# Side-chain substitutions in a minibinder for a Corynebacterium helix-turn-helix protein

The target, a helix-turn-helix domain-containing protein from Corynebacterium: MPVQQPPVETALAQLNDGIAAARADQREEVTLPKQTAAWIRDLLEDLAEGCLMRPPSPEDEMTTQQVADLLNVSRPYVVKLIDEGTLPGHRVGTHRRVYTRDVYAYKERTRST

The starting design, a 94-residue minibinder: SRMKTREAELMAARYNSVLEGFRKHAKLVDNVNGLKLLLKVLKMVAAAHAKVQERYKKYPKAAEILQKVKEDIEEVKAELEEAIEEQKEKDRRQ

The binder's first helix runs from target Tyr104, past the stretch from Cys51 to Pro56 where a target helix ends in a loop, to target Trp39. Its second helix covers a nonpolar target surface that includes Leu15, Leu44 and Leu47.

Every effect below comes from comparing predicted interfaces, so structures and outcomes alike are computed, not measured. Each candidate is judged against the working design, initially the starting sequence, and its substitutions are carried forward only after a predicted gain.

## Asp30Lys

What follows from reversing the charge of binder Asp30, a loop residue with no lasting target contact? The prediction is essentially unchanged. Lysine finds no partner either, which probably explains the indifference.

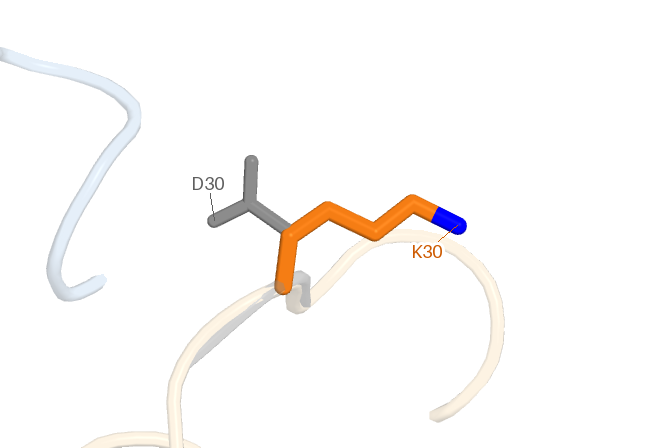
Asp30Lys, with the old binder laid onto the new pose: old side chains are gray, new ones orange and target residues blue, though none is near enough to appear here. Here and below, any dashes link polar atoms that lie close in one sampled model; the text goes by what most predictions agree on, which may be fewer bonds.

## Tyr15Lys

Binder Tyr15, in the first helix, rests against target Leu52 and hydrogen-bonds to its backbone. How does lysine compare? There is neither a predicted gain nor a loss. Lysine makes both interactions, suggesting that the ring is dispensable.

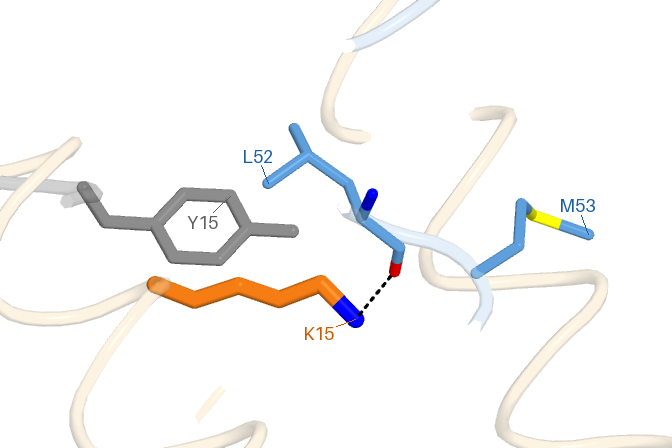
Tyr15Lys beside target Leu52 and Met53.

## Leu28Met

What does methionine do in place of binder Leu28, which meets target Gln35 at the end of the first helix? The candidate ranks about level. Methionine also reaches target Pro33, apparently to little effect.

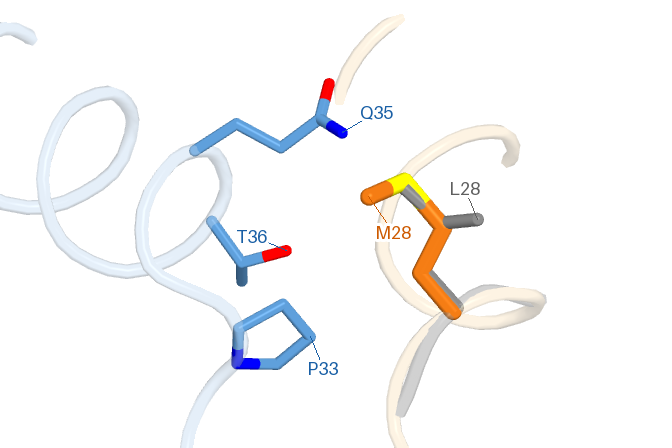
Leu28Met with target Pro33, Gln35 and Thr36, the old binder overlaid on the new pose.

## Met11Phe, Glu20Arg, Ala48Ser and Arg55Met

In the binder's first helix, Met11 touches target Met53 and Pro56, while Glu20 has no regular partner. In the second, Ala48 touches target Met53, and Arg55 hydrogen-bonds to that residue's backbone and meets target Pro55. What happens when all four change?

The result is a predicted gain, and this becomes the working design. Phe11 lies along target Met53 through Pro56, and Arg20 meets target Gln65 and forms a salt bridge with Asp69. Ser48 and Met55 only graze the target. The ring and the charge pair are plausible contributors, but this candidate cannot separate the four effects.

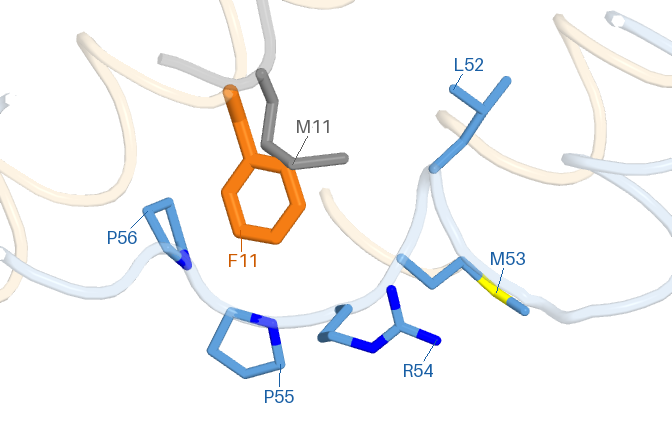
Met11Phe against target Leu52 through Pro56.

## Tyr15Val, Ser17Ala, Val29Arg and Val52Trp

Binder Tyr15 engages target Leu52, Ser17 skims target Gln66, Val29 touches target Leu32, and Val52 touches target Met53. How does the design respond to replacing them together?

It suffers a large predicted loss. Trp52 spreads over target Met53 to Pro55, while binder Phe11 loses target Arg54 to Pro56, so the rings may compete for space. Val15 and Arg29 also lose their partners, and Ala17 stays marginal. No single substitution can be blamed.

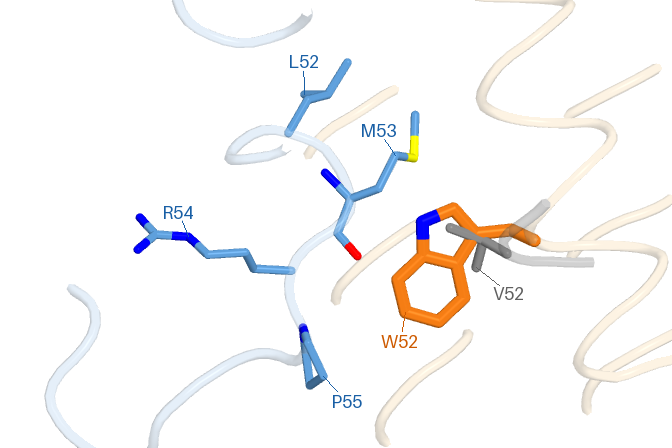
Val52Trp with target Leu52 through Pro55.

## Arg20Met

Binder Arg20 lies against target Gln65 and pairs with Asp69. What if it becomes methionine, long but uncharged? A predicted loss follows. Methionine merely brushes both residues, and some contacts earlier in the first helix disappear. Positive charge opposite the aspartate seems to matter more than length alone.

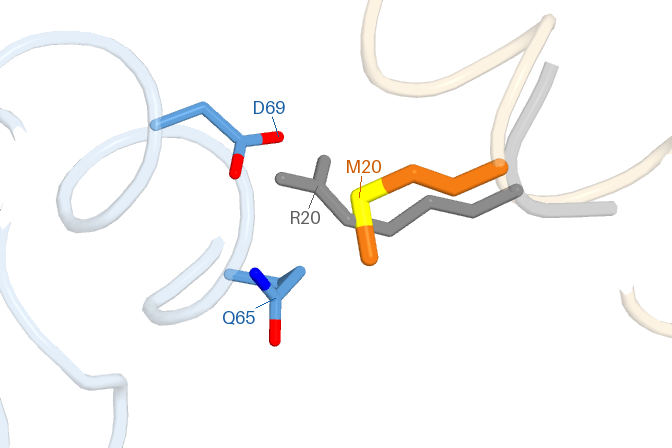
Arg20Met facing target Gln65 and Asp69.

## Ala13His, Arg14Leu, Met44Tyr and Ser48Met

Binder Ala13 touches target Gln66, and Arg14 hydrogen-bonds to the target backbone at Cys51, Leu52 and Arg54. Binder Met44 sits among target Pro7, Val8, Leu44 and Leu47, while Ser48 makes only glancing contact. What do these four substitutions bring?

Together they bring a predicted loss. His13 reaches target Leu70, Tyr104 and Lys107, Tyr44 meets target Pro7 and Ala11, and Met48 meets target Leu47 and Met53. Leu14 touches target Leu52 and Pro56, but its side chain cannot donate hydrogen bonds, a likely part of the cost.

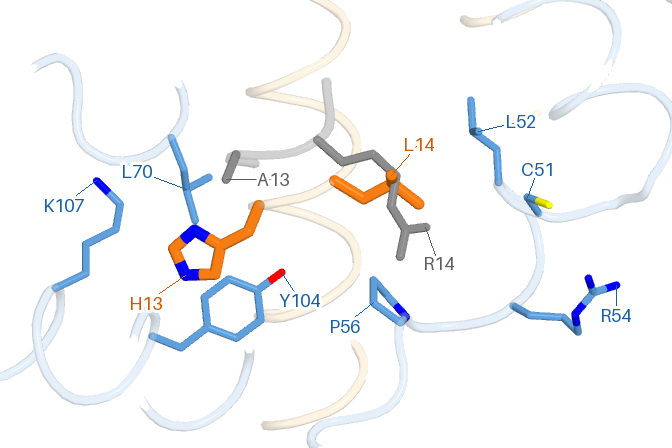
Arg14Leu and Ala13His with target Cys51, Leu52, Arg54, Pro56, Leu70, Tyr104 and Lys107.

## Leu28Tyr

How does an aromatic ring fare at binder Leu28, beside target Gln35? The prediction hardly moves. Tyrosine only skirts target Pro33, Gln35 and Thr36, so this position appears to contribute little.

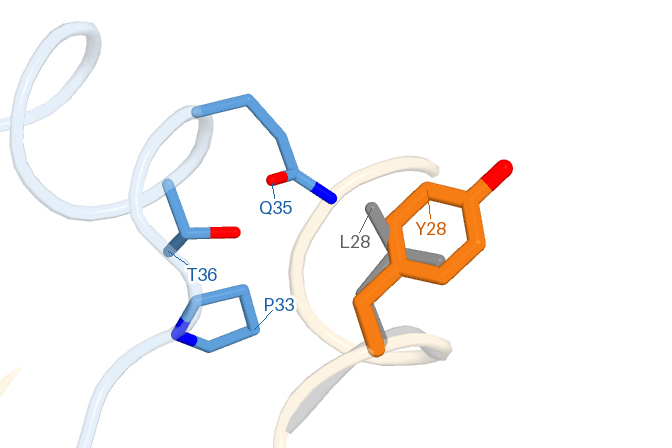
Leu28Tyr near target Pro33, Gln35 and Thr36, the old binder overlaid on the new pose.

## Phe11Ser

Binder Phe11 covers target Met53 through Pro56. What is the effect of a small, polar serine? The effect is a predicted loss. Serine scarcely reaches target Leu52 and Pro56, and binder Arg14 loses its hold on target Leu52. The ring probably both covers the loop and steadies nearby contacts.

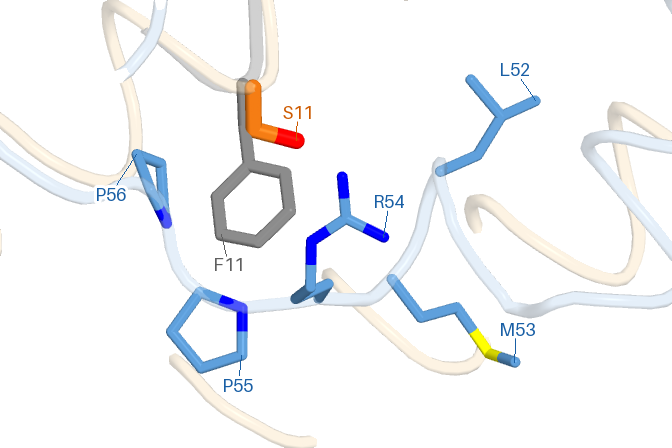
Phe11Ser beside target Leu52 through Pro56.

## Glu9Val, Arg14Tyr, Asn33Ser and Leu37Ser

Binder Glu9 touches target Leu70 and hydrogen-bonds to Tyr104, while Arg14 bonds to the target backbone around Leu52. In the second helix, Asn33 engages target Glu28 and Val30, and Leu37 meets target Ala11 and Leu15. Where does changing all four lead?

It leads to a predicted loss, and the binder shifts on the target. Val9 has no stable partner, Tyr14 hydrogen-bonds to target Asp46, and both serines bond to target Glu29. These new bonds apparently fail to repay what is given up, though the causes are entangled.

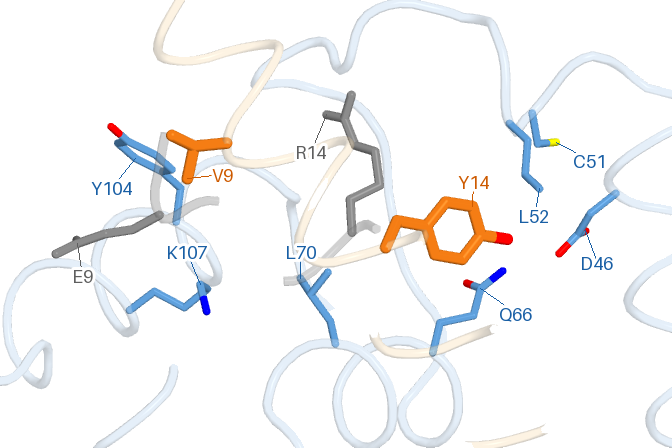
Arg14Tyr and Glu9Val with target residues including Asp46, Leu52, Leu70 and Tyr104.

## Ser48Asp

Binder Ser48 lightly brushes target Leu47, Leu52 and Met53. Does a negative charge here make a difference? No appreciable one is predicted. Aspartate leans on target Met53, and the position may be exposed enough to tolerate charge.

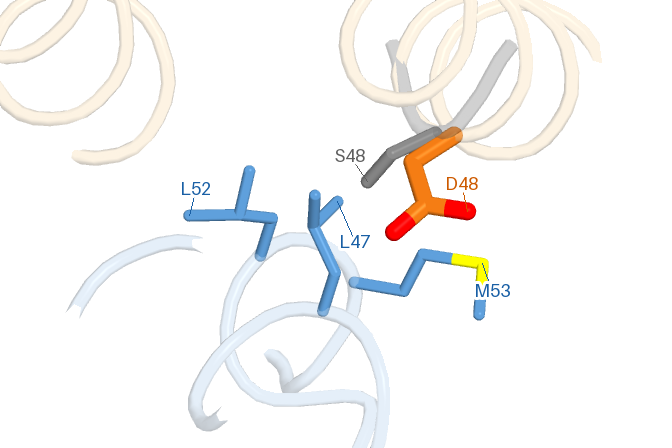
Ser48Asp near target Leu47, Leu52 and Met53.

## Phe22Lys

Binder Phe22, in the first helix, nestles against target Trp39 and Leu43. What happens with lysine there? The predicted loss is large. The binder can no longer be placed reliably, so no new contacts can be described. Burying a charge against this hydrophobic patch is the likely problem.

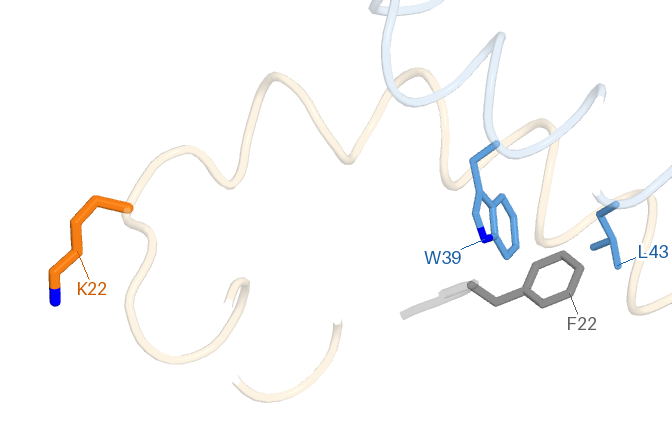
Phe22Lys with target Trp39 and Leu43, the candidate laid onto the working design's pose.

## Leu10Phe, Asn33Glu, Met44Ile and Val45Phe

Binder Leu10 sits among target Pro56, Met62, Thr100 and Tyr104, and Asn33 engages target Glu28 and Val30. Binder Met44 and Val45 cover the nonpolar surface around target Leu47. How does this set of replacements rank?

It ranks as a predicted loss. Phe10 loses target Tyr104, Glu33 just grazes target Val30, Ile44 moves toward target Leu15 and Ile19, and Phe45 keeps target Leu52 but loses Leu43 and Leu47. The rings may be too bulky, although neither is tested alone.

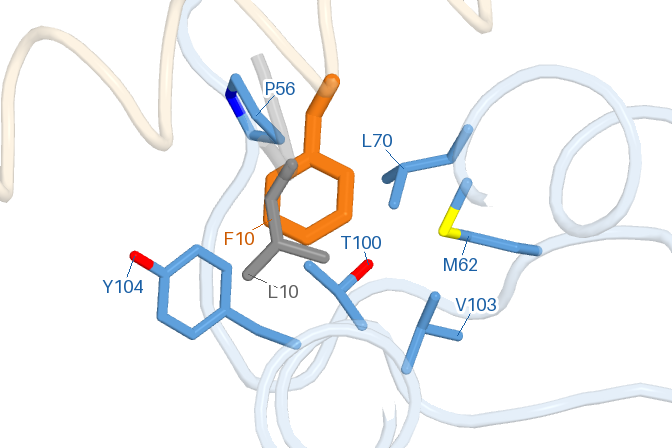
Leu10Phe among target Pro56, Met62, Leu70, Thr100, Val103 and Tyr104.

## Phe22Leu

What if binder Phe22, against target Trp39 and Leu43, becomes leucine? The candidate roughly ties with the working design. Leucine keeps the contact with target Trp39. Taken with the lysine result, this suggests that hydrophobicity matters more here than aromaticity.

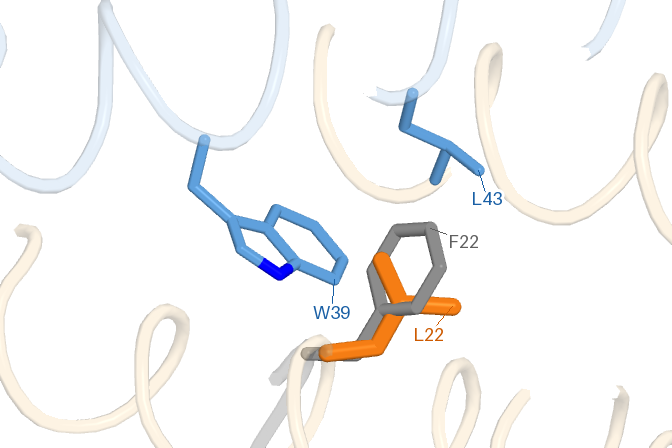
Phe22Leu beside target Trp39 and Leu43.

## Arg2Lys

Binder Arg2 lies near the like charge of target Arg111. Does lysine behave differently? The prediction stays about the same. Lysine forms a salt bridge with target Glu108 but remains near Arg111, so attraction and repulsion may partly cancel.

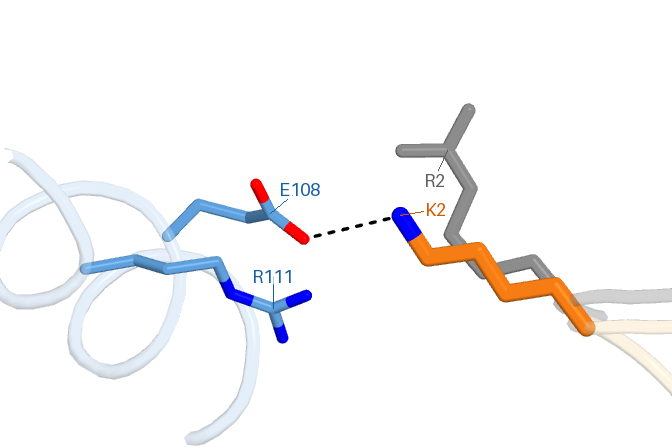
Arg2Lys with target Glu108 and Arg111.

## Arg2Lys, Arg6Gln, Lys40Ala and Ser48Asp

Binder Arg2 is near target Arg111, Arg6 rests on target Tyr104 with a backbone hydrogen bond, Lys40 bonds to target Gln14, and Ser48 skims the surface around target Met53. What comes of making this group less positive?

Little changes overall. Lys2 has no consistent contact, Gln6 preserves the interactions with target Tyr104, Ala40 hardly reaches target Gln14, and Asp48 touches target Met53. The charges at binder positions 6 and 40 seem dispensable in this combination.

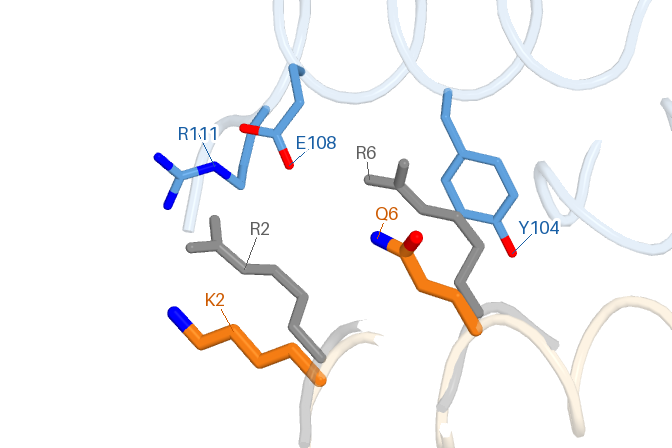
Arg6Gln and Arg2Lys with target Tyr104, Glu108 and Arg111.

## Arg14Val

Binder Arg14 hydrogen-bonds to the backbone of target Cys51, Leu52 and Arg54. What does valine alone do here? It produces a predicted loss. The bonds vanish, leaving faint contact with target Gln66. Helix ends often expose backbone carbonyls, and arginine's long, hydrogen-donating side chain probably suits them.

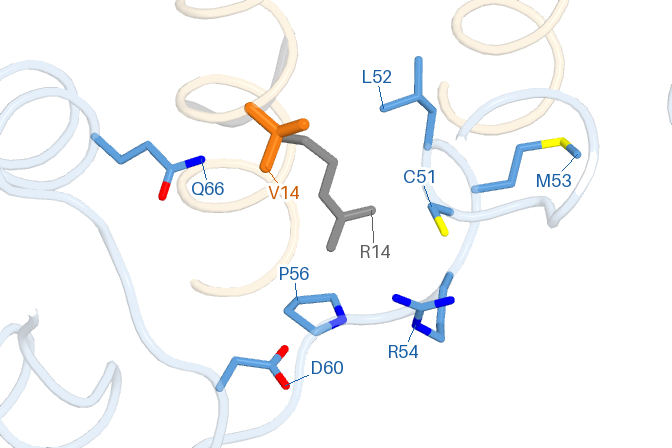
Arg14Val with target Cys51 through Arg54, Pro56, Asp60 and Gln66.

## Ala13Val

Binder Ala13 touches target Gln66. What does the somewhat larger valine do here? It yields a predicted gain and joins the working design. Valine keeps target Gln66 and adds Leu70, while binder Ser17 now hydrogen-bonds to that glutamine. The extra methyl groups probably fill a small gap.

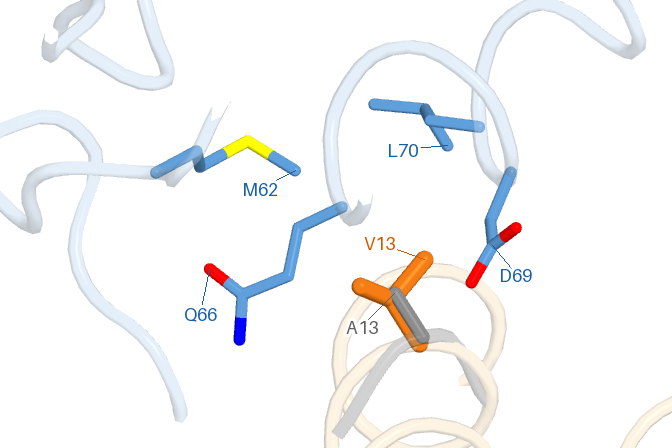
Ala13Val facing target Met62, Gln66, Asp69 and Leu70.

## Arg14Tyr

With Val13 in place, binder Arg14 still bonds to the target backbone around Leu52. How does tyrosine, which can also donate a hydrogen bond, compare? The comparison shows a predicted loss. Tyrosine makes only weak contact with target Pro56, Asp60, Gln66 and Thr100. Its lone hydroxyl on a rigid ring seemingly cannot reproduce arginine's network.

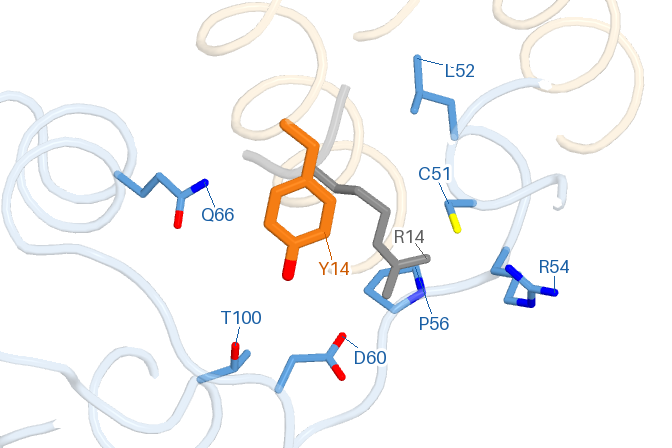
Arg14Tyr with target Cys51, Leu52, Arg54, Pro56, Asp60, Gln66 and Thr100.

## What this target wants from a binder

The best design overall: SRMKTREAELFAVRYNSVLRGFRKHAKLVDNVNGLKLLLKVLKMVAASHAKVQEMYKKYPKAAEILQKVKEDIEEVKAELEEAIEEQKEKDRRQ

It carries Met11Phe, Ala13Val, Glu20Arg, Ala48Ser and Arg55Met, and shows a large predicted gain over the start, with a confidently modelled interface.

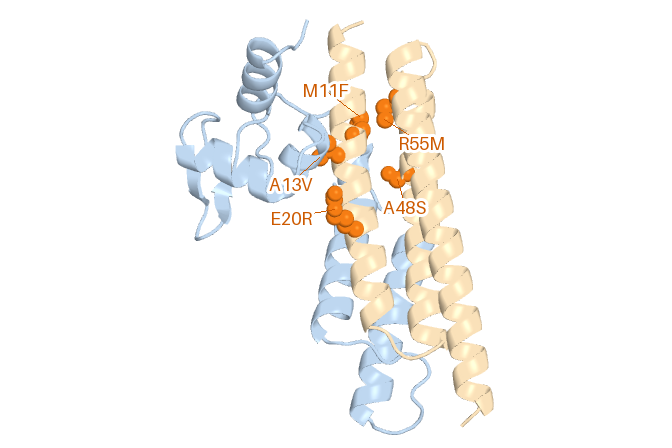
The final complex, with the target pale blue, the binder pale orange and side chains that differ from the start as orange spheres.

The predictions favor a first helix with a broad nonpolar side chain, such as phenylalanine, at position 11 over target Met53 to Pro56, and valine at 13 against target Gln66 and Leu70. They favor arginine at 14 for the target backbone around Leu52, arginine at 20 opposite target Asp69, and phenylalanine or leucine at 22 against target Trp39.

Binder Leu10, Val29, Leu37, Met44 and Val45 supply further nonpolar contact and appear worth keeping, though they are changed only in groups. Binder positions 2, 28, 30 and 48 tolerate the single substitutions tried, and position 15 accepts lysine.

The predictions argue most strongly against lysine at 22, and also against replacing Arg14, shrinking position 11 to serine or removing the charge at 20. Less certainly, they discourage bulky rings at binder positions 10, 45 and 52, which may displace existing contacts.